# Mutating a nanobody against a cupin protein

The target is a quercetin dioxygenase-like cupin family protein from Actinomycetes.

Target sequence: MGESRIARAKDNVTEEYPWGHLDWFVSGALGNSDTLTVGRCTIEPGQANHAHYHPNCDEVLHVLRGTIRHRLDDEYFEMSEGDTISIPSGRIHNATNVGAEQALLMITFSTPERQVVSADAGTTAE

Starting nanobody, numbered sequentially along the chain: QVQLVESGGGLVQPGRSLRLSCAASGYIFSKIIFAWYRQAPGKQRELVASILTSGRPLYADSVKGRFTISRDNGKNTVYLQMNSLKPEDTAVYYCNVIGDEYWGQGTQVTVSS

Folding the sequences together gives this model.
Amino acid sequence: MGESRIARAKDNVTEEYPWGHLDWFVSGALGNSDTLTVGRCTIEPGQANHAHYHPNCDEVLHVLRGTIRHRLDDEYFEMSEGDTISIPSGRIHNATNVGAEQALLMITFSTPERQVVSADAGTTAE
Amino acid sequence: QVQLVESGGGLVQPGRSLRLSCAASGYIFSKIIFAWYRQAPGKQRELVASILTSGRPLYADSVKGRFTISRDNGKNTVYLQMNSLKPEDTAVYYCNVIGDEYWGQGTQVTVSS
Repeated sequence: MGESRIARAKDNVTEEYPWGHLDWFVSGALGNSDTLTVGRCTIEPGQANHAHYHPNCDEVLHVLRGTIRHRLDDEYFEMSEGDTISIPSGRIHNATNVGAEQALLMITFSTPERQVVSADAGTTAE
Repeated sequence: QVQLVESGGGLVQPGRSLRLSCAASGYIFSKIIFAWYRQAPGKQRELVASILTSGRPLYADSVKGRFTISRDNGKNTVYLQMNSLKPEDTAVYYCNVIGDEYWGQGTQVTVSS
């Protein structure tokens, strides 16, 4: 288990979903942080990840490309390239890609091991 | 009960224009985001334009500068003005509320000499 300061793009761990995918760069499971999880969420045009919350961390979401409608409990925010939202622990959220290109979202969590609780009936979140 | 009815398609020569309409009923029109999708034979349905609740339009690169999406909240109608049409624009065009699984029959646009 060598240590590495660099997470190489070719070695990213990817989770596939019908709406897009998650790429993980930094986490406790990857062995490169004791405090943070960092990844990228890709959402296909017109698609949305499932509503969920994180009981054990805050999340920061930054729009790298595209336009989304971001839900935070009962509030909705249109966000485009360069915009950032801070999502407190326990708040129900998701993102819908309202544009015609893939939405790319940098996501950072204040834990080495994020927990996810689905807010949709019977579905796995993010 | 919701309904989305597309109209305005037809057969046109390259370089010509068409205007598509989408009549919407059963929605709170001011609170939804509309999109136009198209599907060519043998291809997946693709989003070509959307219009946000603010009226801000978004476009696919393949139609940017040629197509204009607009909405008229007073008539519960969404439009797609298609200028400088190309054979590659041949498809069935559908309007849809982003996030909704309801799809109408669509309207055929054929661009051919």

All structures and effects on binding described here come from computer prediction, not from laboratory experiments.

## 1. I28T, I33D and G99N

Together, I28T and I33D in CDR1 and G99N in CDR3 were predicted to be beneficial. The binder's I33 had rested against target R69 and V98. Aspartate kept the V98 contact and formed a salt bridge with R69, giving that positive charge a partner. Binder G99 had only grazed target G46, whereas N99 made a backbone-to-backbone hydrogen bond with it and lay against Q47 and A48. Position 28 had no lasting contact before or after.

In the binder's CDR2, T53 gained a hydrogen bond to target R69, while S54 gained a hydrogen bond and R56 a salt bridge to target E78. Binder L58 lost touch with target G99. No single mutation can take the credit, and all three were carried forward.

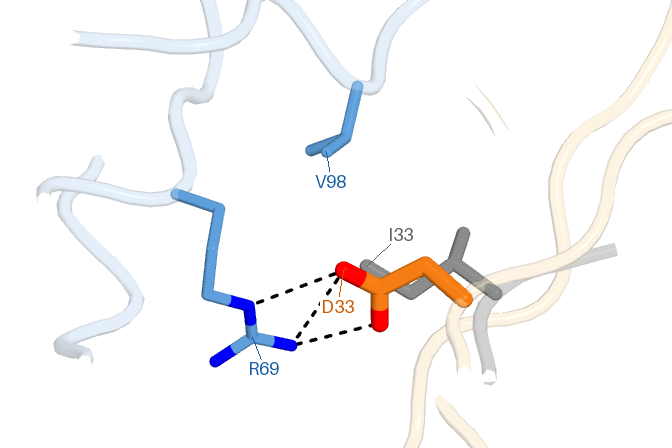
I33D beside target R69 and V98, with the old side chain gray, the new one orange and target residues blue. Throughout, dashed lines are the polar contacts of just the one model drawn; some don't hold up in repeat predictions, and the text doesn't count them.

## 2. L52K, T53Y and N99E

Combining L52K and T53Y in CDR2 with N99E in CDR3 was predicted to be strongly deleterious, and the complex could not be modelled reliably. L52 had touched target E78 and V98, T53 had hydrogen-bonded to R69, and N99 had met the loop from G46 to A48. New charges or the bulky ring may have disturbed these contacts, but their effects cannot be separated.

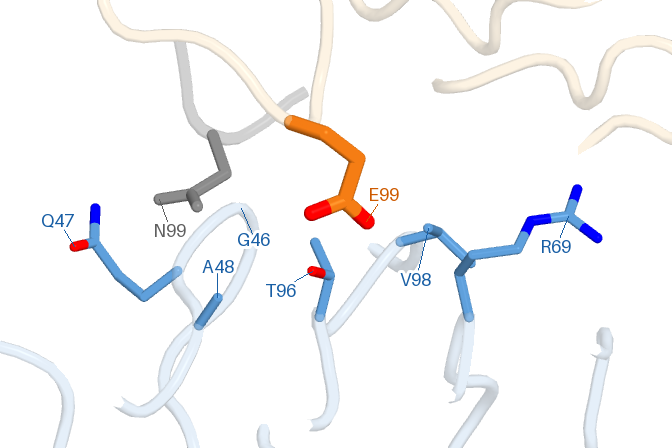
N99E overlaid on the earlier pose, with target G46, Q47, A48, R69, T96 and V98.

## 3. D33Y

D33Y, in CDR1, was predicted to be highly deleterious. No dependable binding arrangement emerged. Tyrosine gave up the charge that paired with target R69, and its ring may have been too large for the space beside V98.

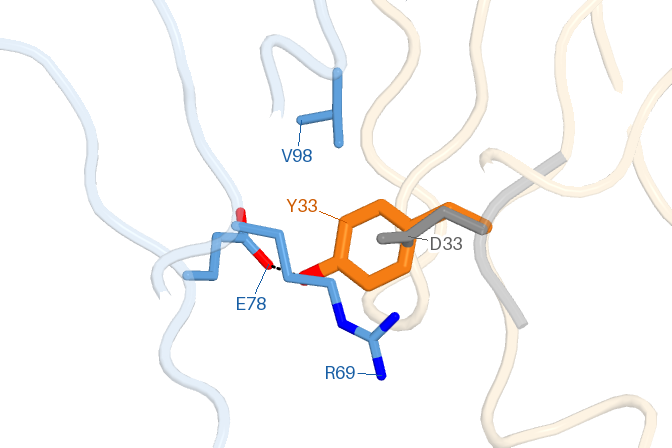
D33Y with target R69, E78 and V98.

## 4. R56Y

The prediction for R56Y, in CDR2, was strongly deleterious, with the nanobody's placement left uncertain. Arginine had formed a salt bridge with target E78 and a hydrogen bond with S80. Tyrosine can hydrogen-bond too, but it lacks the positive charge that probably suits this spot.

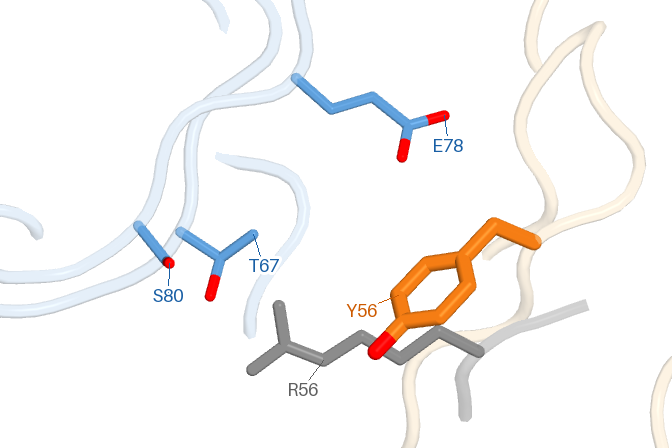
R56Y near target T67, E78 and S80.

## 5. G55D

G55D, also in CDR2, was predicted to be beneficial. Neither glycine nor aspartate touched the target consistently, so the contacts do not explain the gain. Aspartate might have steadied the loop between binder S54 and R56, though that is a guess. D55 joined the best design so far.

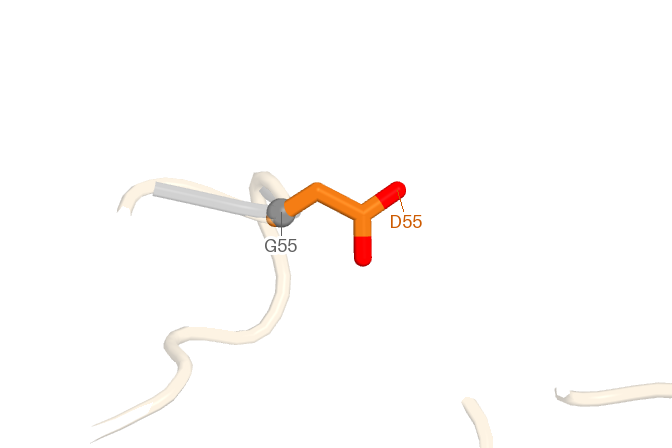
G55D, with no target residue close enough to draw.

## 6. S50V, S54F and R56E

A design with S50V, S54F and R56E, all in CDR2, was predicted to be severely deleterious and yielded no trustworthy complex. Valine removed the hydroxyl of S50, which had hydrogen-bonded to the backbone of target V98. Phenylalanine could not replace the S54 hydrogen bond to target E78, and E56 put a like charge where arginine had attracted that glutamate. Any or all of these could have contributed.

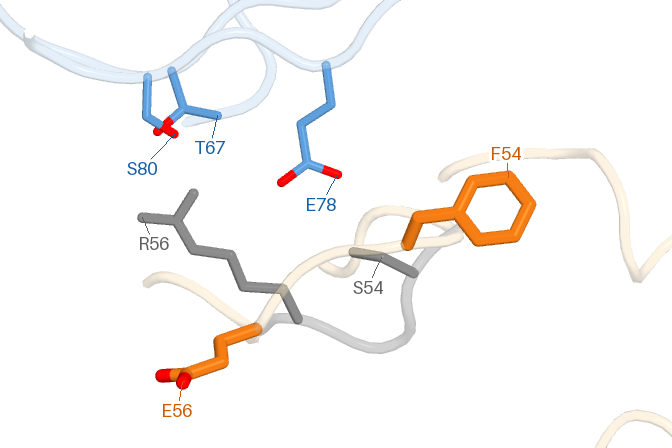
R56E and S54F overlaid on the earlier pose, near target T67, E78 and S80.

## 7. T53S

T53S, in CDR2, was predicted to be neutral. Serine kept the hydrogen bond to target R69, suggesting that threonine's extra methyl group added little. The best design so far retained T53.

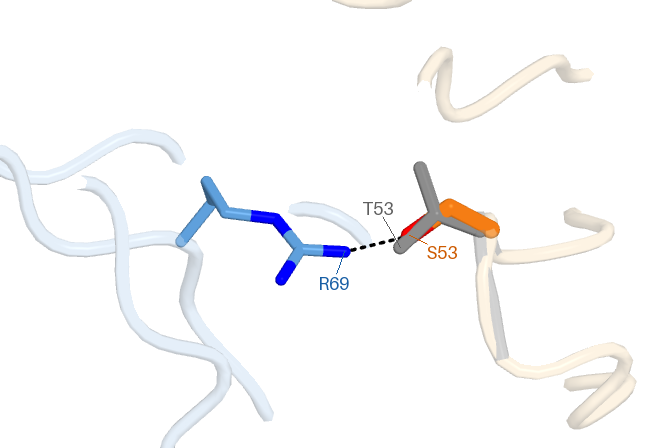
T53S beside target R69.

## 8. S50Y

On its own, the CDR2 mutation S50Y was predicted to be strongly deleterious. The nanobody had no clear position on the target. Serine had hydrogen-bonded to the backbone of target V98, and although tyrosine also has a hydroxyl, it sits at the end of a large ring. This close approach probably calls for a short side chain.

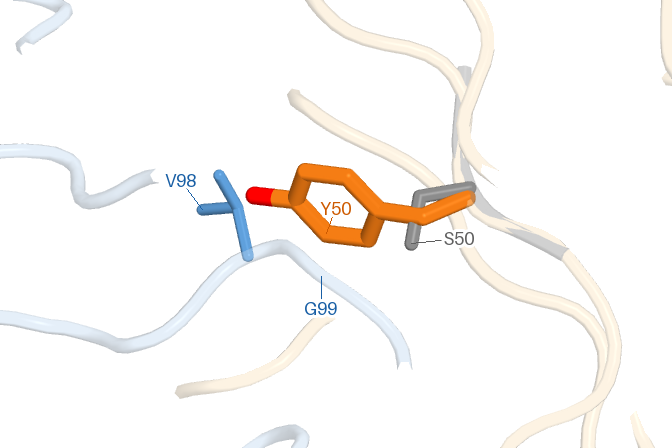
S50Y overlaid on the earlier pose, with target V98 and G99.

## 9. L58K

Introducing L58K in CDR2 was predicted to be highly deleterious, leaving the docking unresolved. Leucine had nestled against target T67 and V98. Their methyl groups likely suit a nonpolar neighbor and offer little to compensate for lysine's charge.

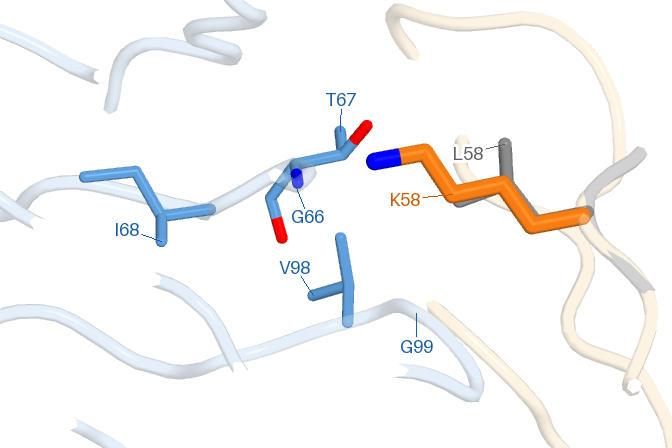
L58K overlaid on the earlier pose, with target G66, T67, I68, V98 and G99.

## 10. D33E

D33E, in CDR1, was predicted to be strongly deleterious, and no reliable complex formed in the model. Glutamate kept the negative charge but added one carbon to the chain. Pairing with target R69 while fitting beside V98 therefore seems to depend on length as well as charge.

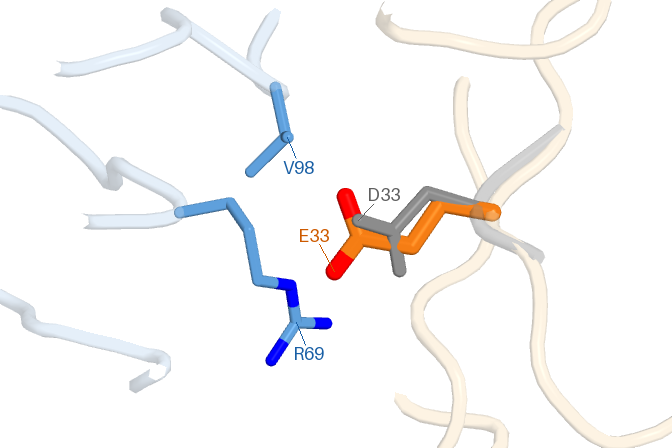
D33E overlaid on the earlier pose, beside target R69 and V98.

## 11. D33G

For D33G, in CDR1, the predicted effect was severely deleterious. The binding geometry became uncertain. Glycine had no side chain to pair with target R69 or cover V98, so avoiding bulk was apparently not enough here.

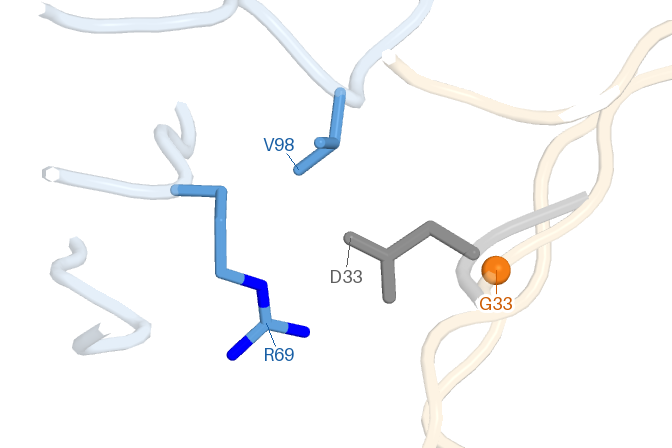
D33G overlaid on the earlier pose, beside target R69 and V98.

## 12. I32S

I32S, in CDR1, was predicted to be beneficial. Neither residue made a persistent contact with the target, leaving the gain without a direct explanation. A small polar side chain may suit the loop next to binder D33 better than isoleucine did. S32 became part of the best design so far.

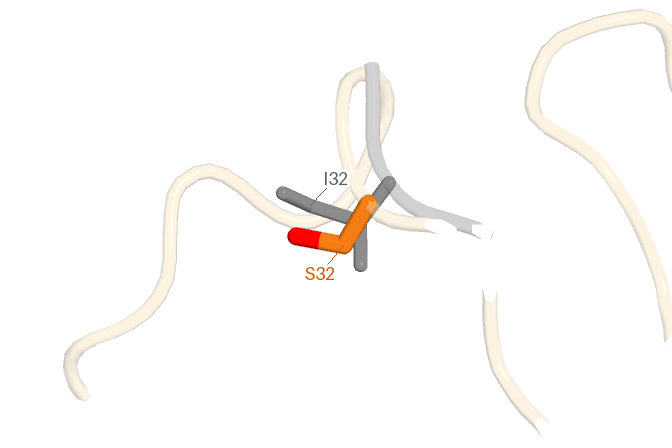
I32S, with no target residue near enough to show.

## 13. L52F

The CDR2 substitution L52F was predicted to be strongly deleterious and gave no credible docking. Leucine had fitted against target E78 and V98. Phenylalanine is also hydrophobic, so its larger, flatter shape was the likelier problem.

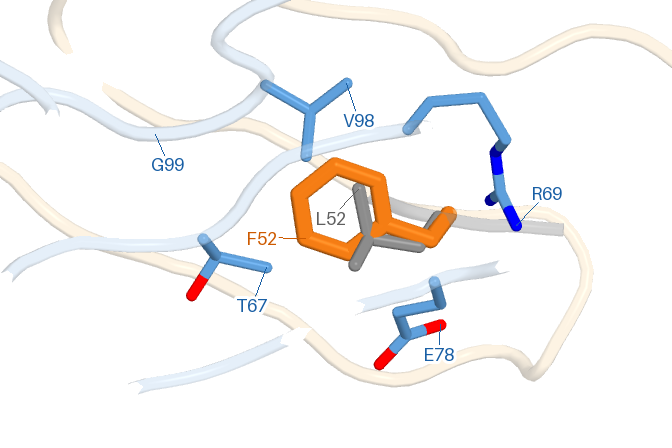
L52F overlaid on the earlier pose, with target T67, R69, E78, V98 and G99.

## 14. D33V, S50Y and L58H

D33V in CDR1, joined by S50Y and L58H in CDR2, was predicted to be highly deleterious. The complex could not be placed with confidence. All three original residues had touched target V98. Valine also removed the charge facing target R69, and histidine put a polar ring where leucine had met T67. S50Y alone had been very damaging in design 8, so this result says little about the other two.

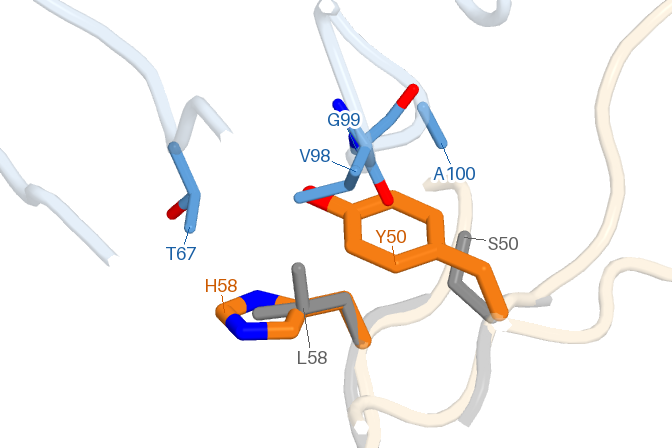
S50Y and L58H overlaid on the earlier pose, with target T67, V98, G99 and A100.

## 15. R56L, L58I and N99Q

R56L and L58I in CDR2, with N99Q in CDR3, were predicted to be strongly deleterious as a set. L56 made no lasting contact, forfeiting arginine's salt bridge with target E78 and hydrogen bond with S80. I58 kept target T67 but traded V98 for G99. Q99 leaned on target A48, whereas N99 by this stage only brushed G46, Q47, A48 and T96. Losing the arginine is a plausible cause, consistent with R56Y, but this design did not isolate it.

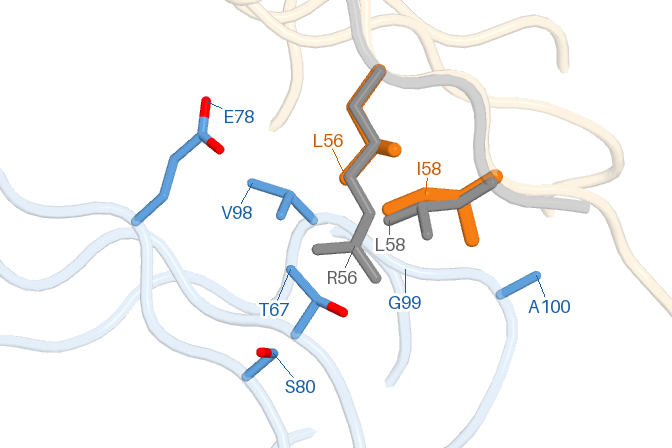
L58I and R56L with target T67, E78, S80, V98, G99 and A100.

## 16. S54N

S54N, in CDR2, was predicted to be severely deleterious. Serine had hydrogen-bonded to target E78, but asparagine found no stable partner, and the nanobody shifted on the target. The longer amide may have been unable to reproduce the geometry of serine's hydroxyl.

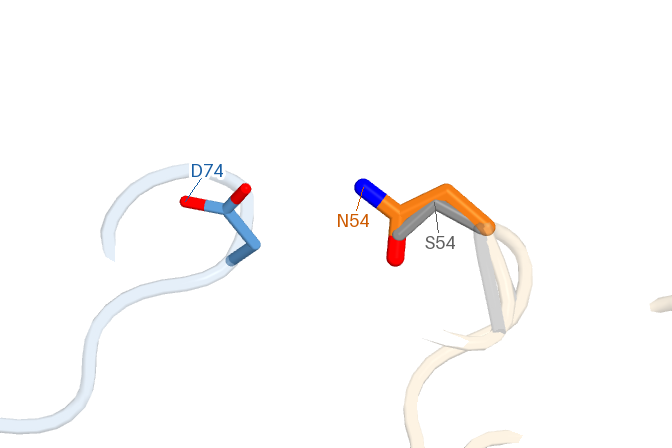
S54N with the old binder overlaid on the new pose, near target D74.

## The best design and what the target wants

Design 12 was the best overall, carrying I28T, I32S, I33D, G55D and G99N. Its predicted binding was far better than that of the starting nanobody, and its interface was modelled with confidence.

Final sequence: QVQLVESGGGLVQPGRSLRLSCAASGYTFSKSDFAWYRQAPGKQRELVASILTSDRPLYADSVKGRFTISRDNGKNTVYLQMNSLKPEDTAVYYCNVINDEYWGQGTQVTVSS

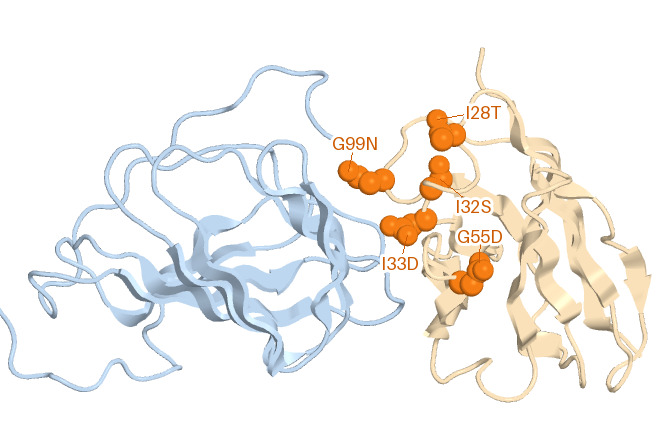
The final complex, with the target pale blue, the binder pale orange and side chains that differ from the start as orange spheres.

The predictions favor a binder that complements the charges of target R69 and E78. For R69, that means aspartate at binder position 33 and a small hydroxyl side chain, threonine or serine, at 53. For E78, it means serine at 54 and arginine at 56, which also reaches target S80.

Around target V98, they favor a close fit: serine at binder position 50 to bond with the backbone, and leucines at 52 and 58. Binder I98 touched target G46 and V98, and framework L47 touched P45, G99 and A100, though neither was varied. Outside the direct contacts, serine at 32 and aspartate at 55 were preferred, for reasons that remain unclear.

The predictions argue against aromatic rings at 33, 50, 52 and 56, lysine at 58, and stripping the side chain from 33. Even the modest swaps D33E and S54N fared badly, so this surface appears to need the right length and shape as much as the right chemistry.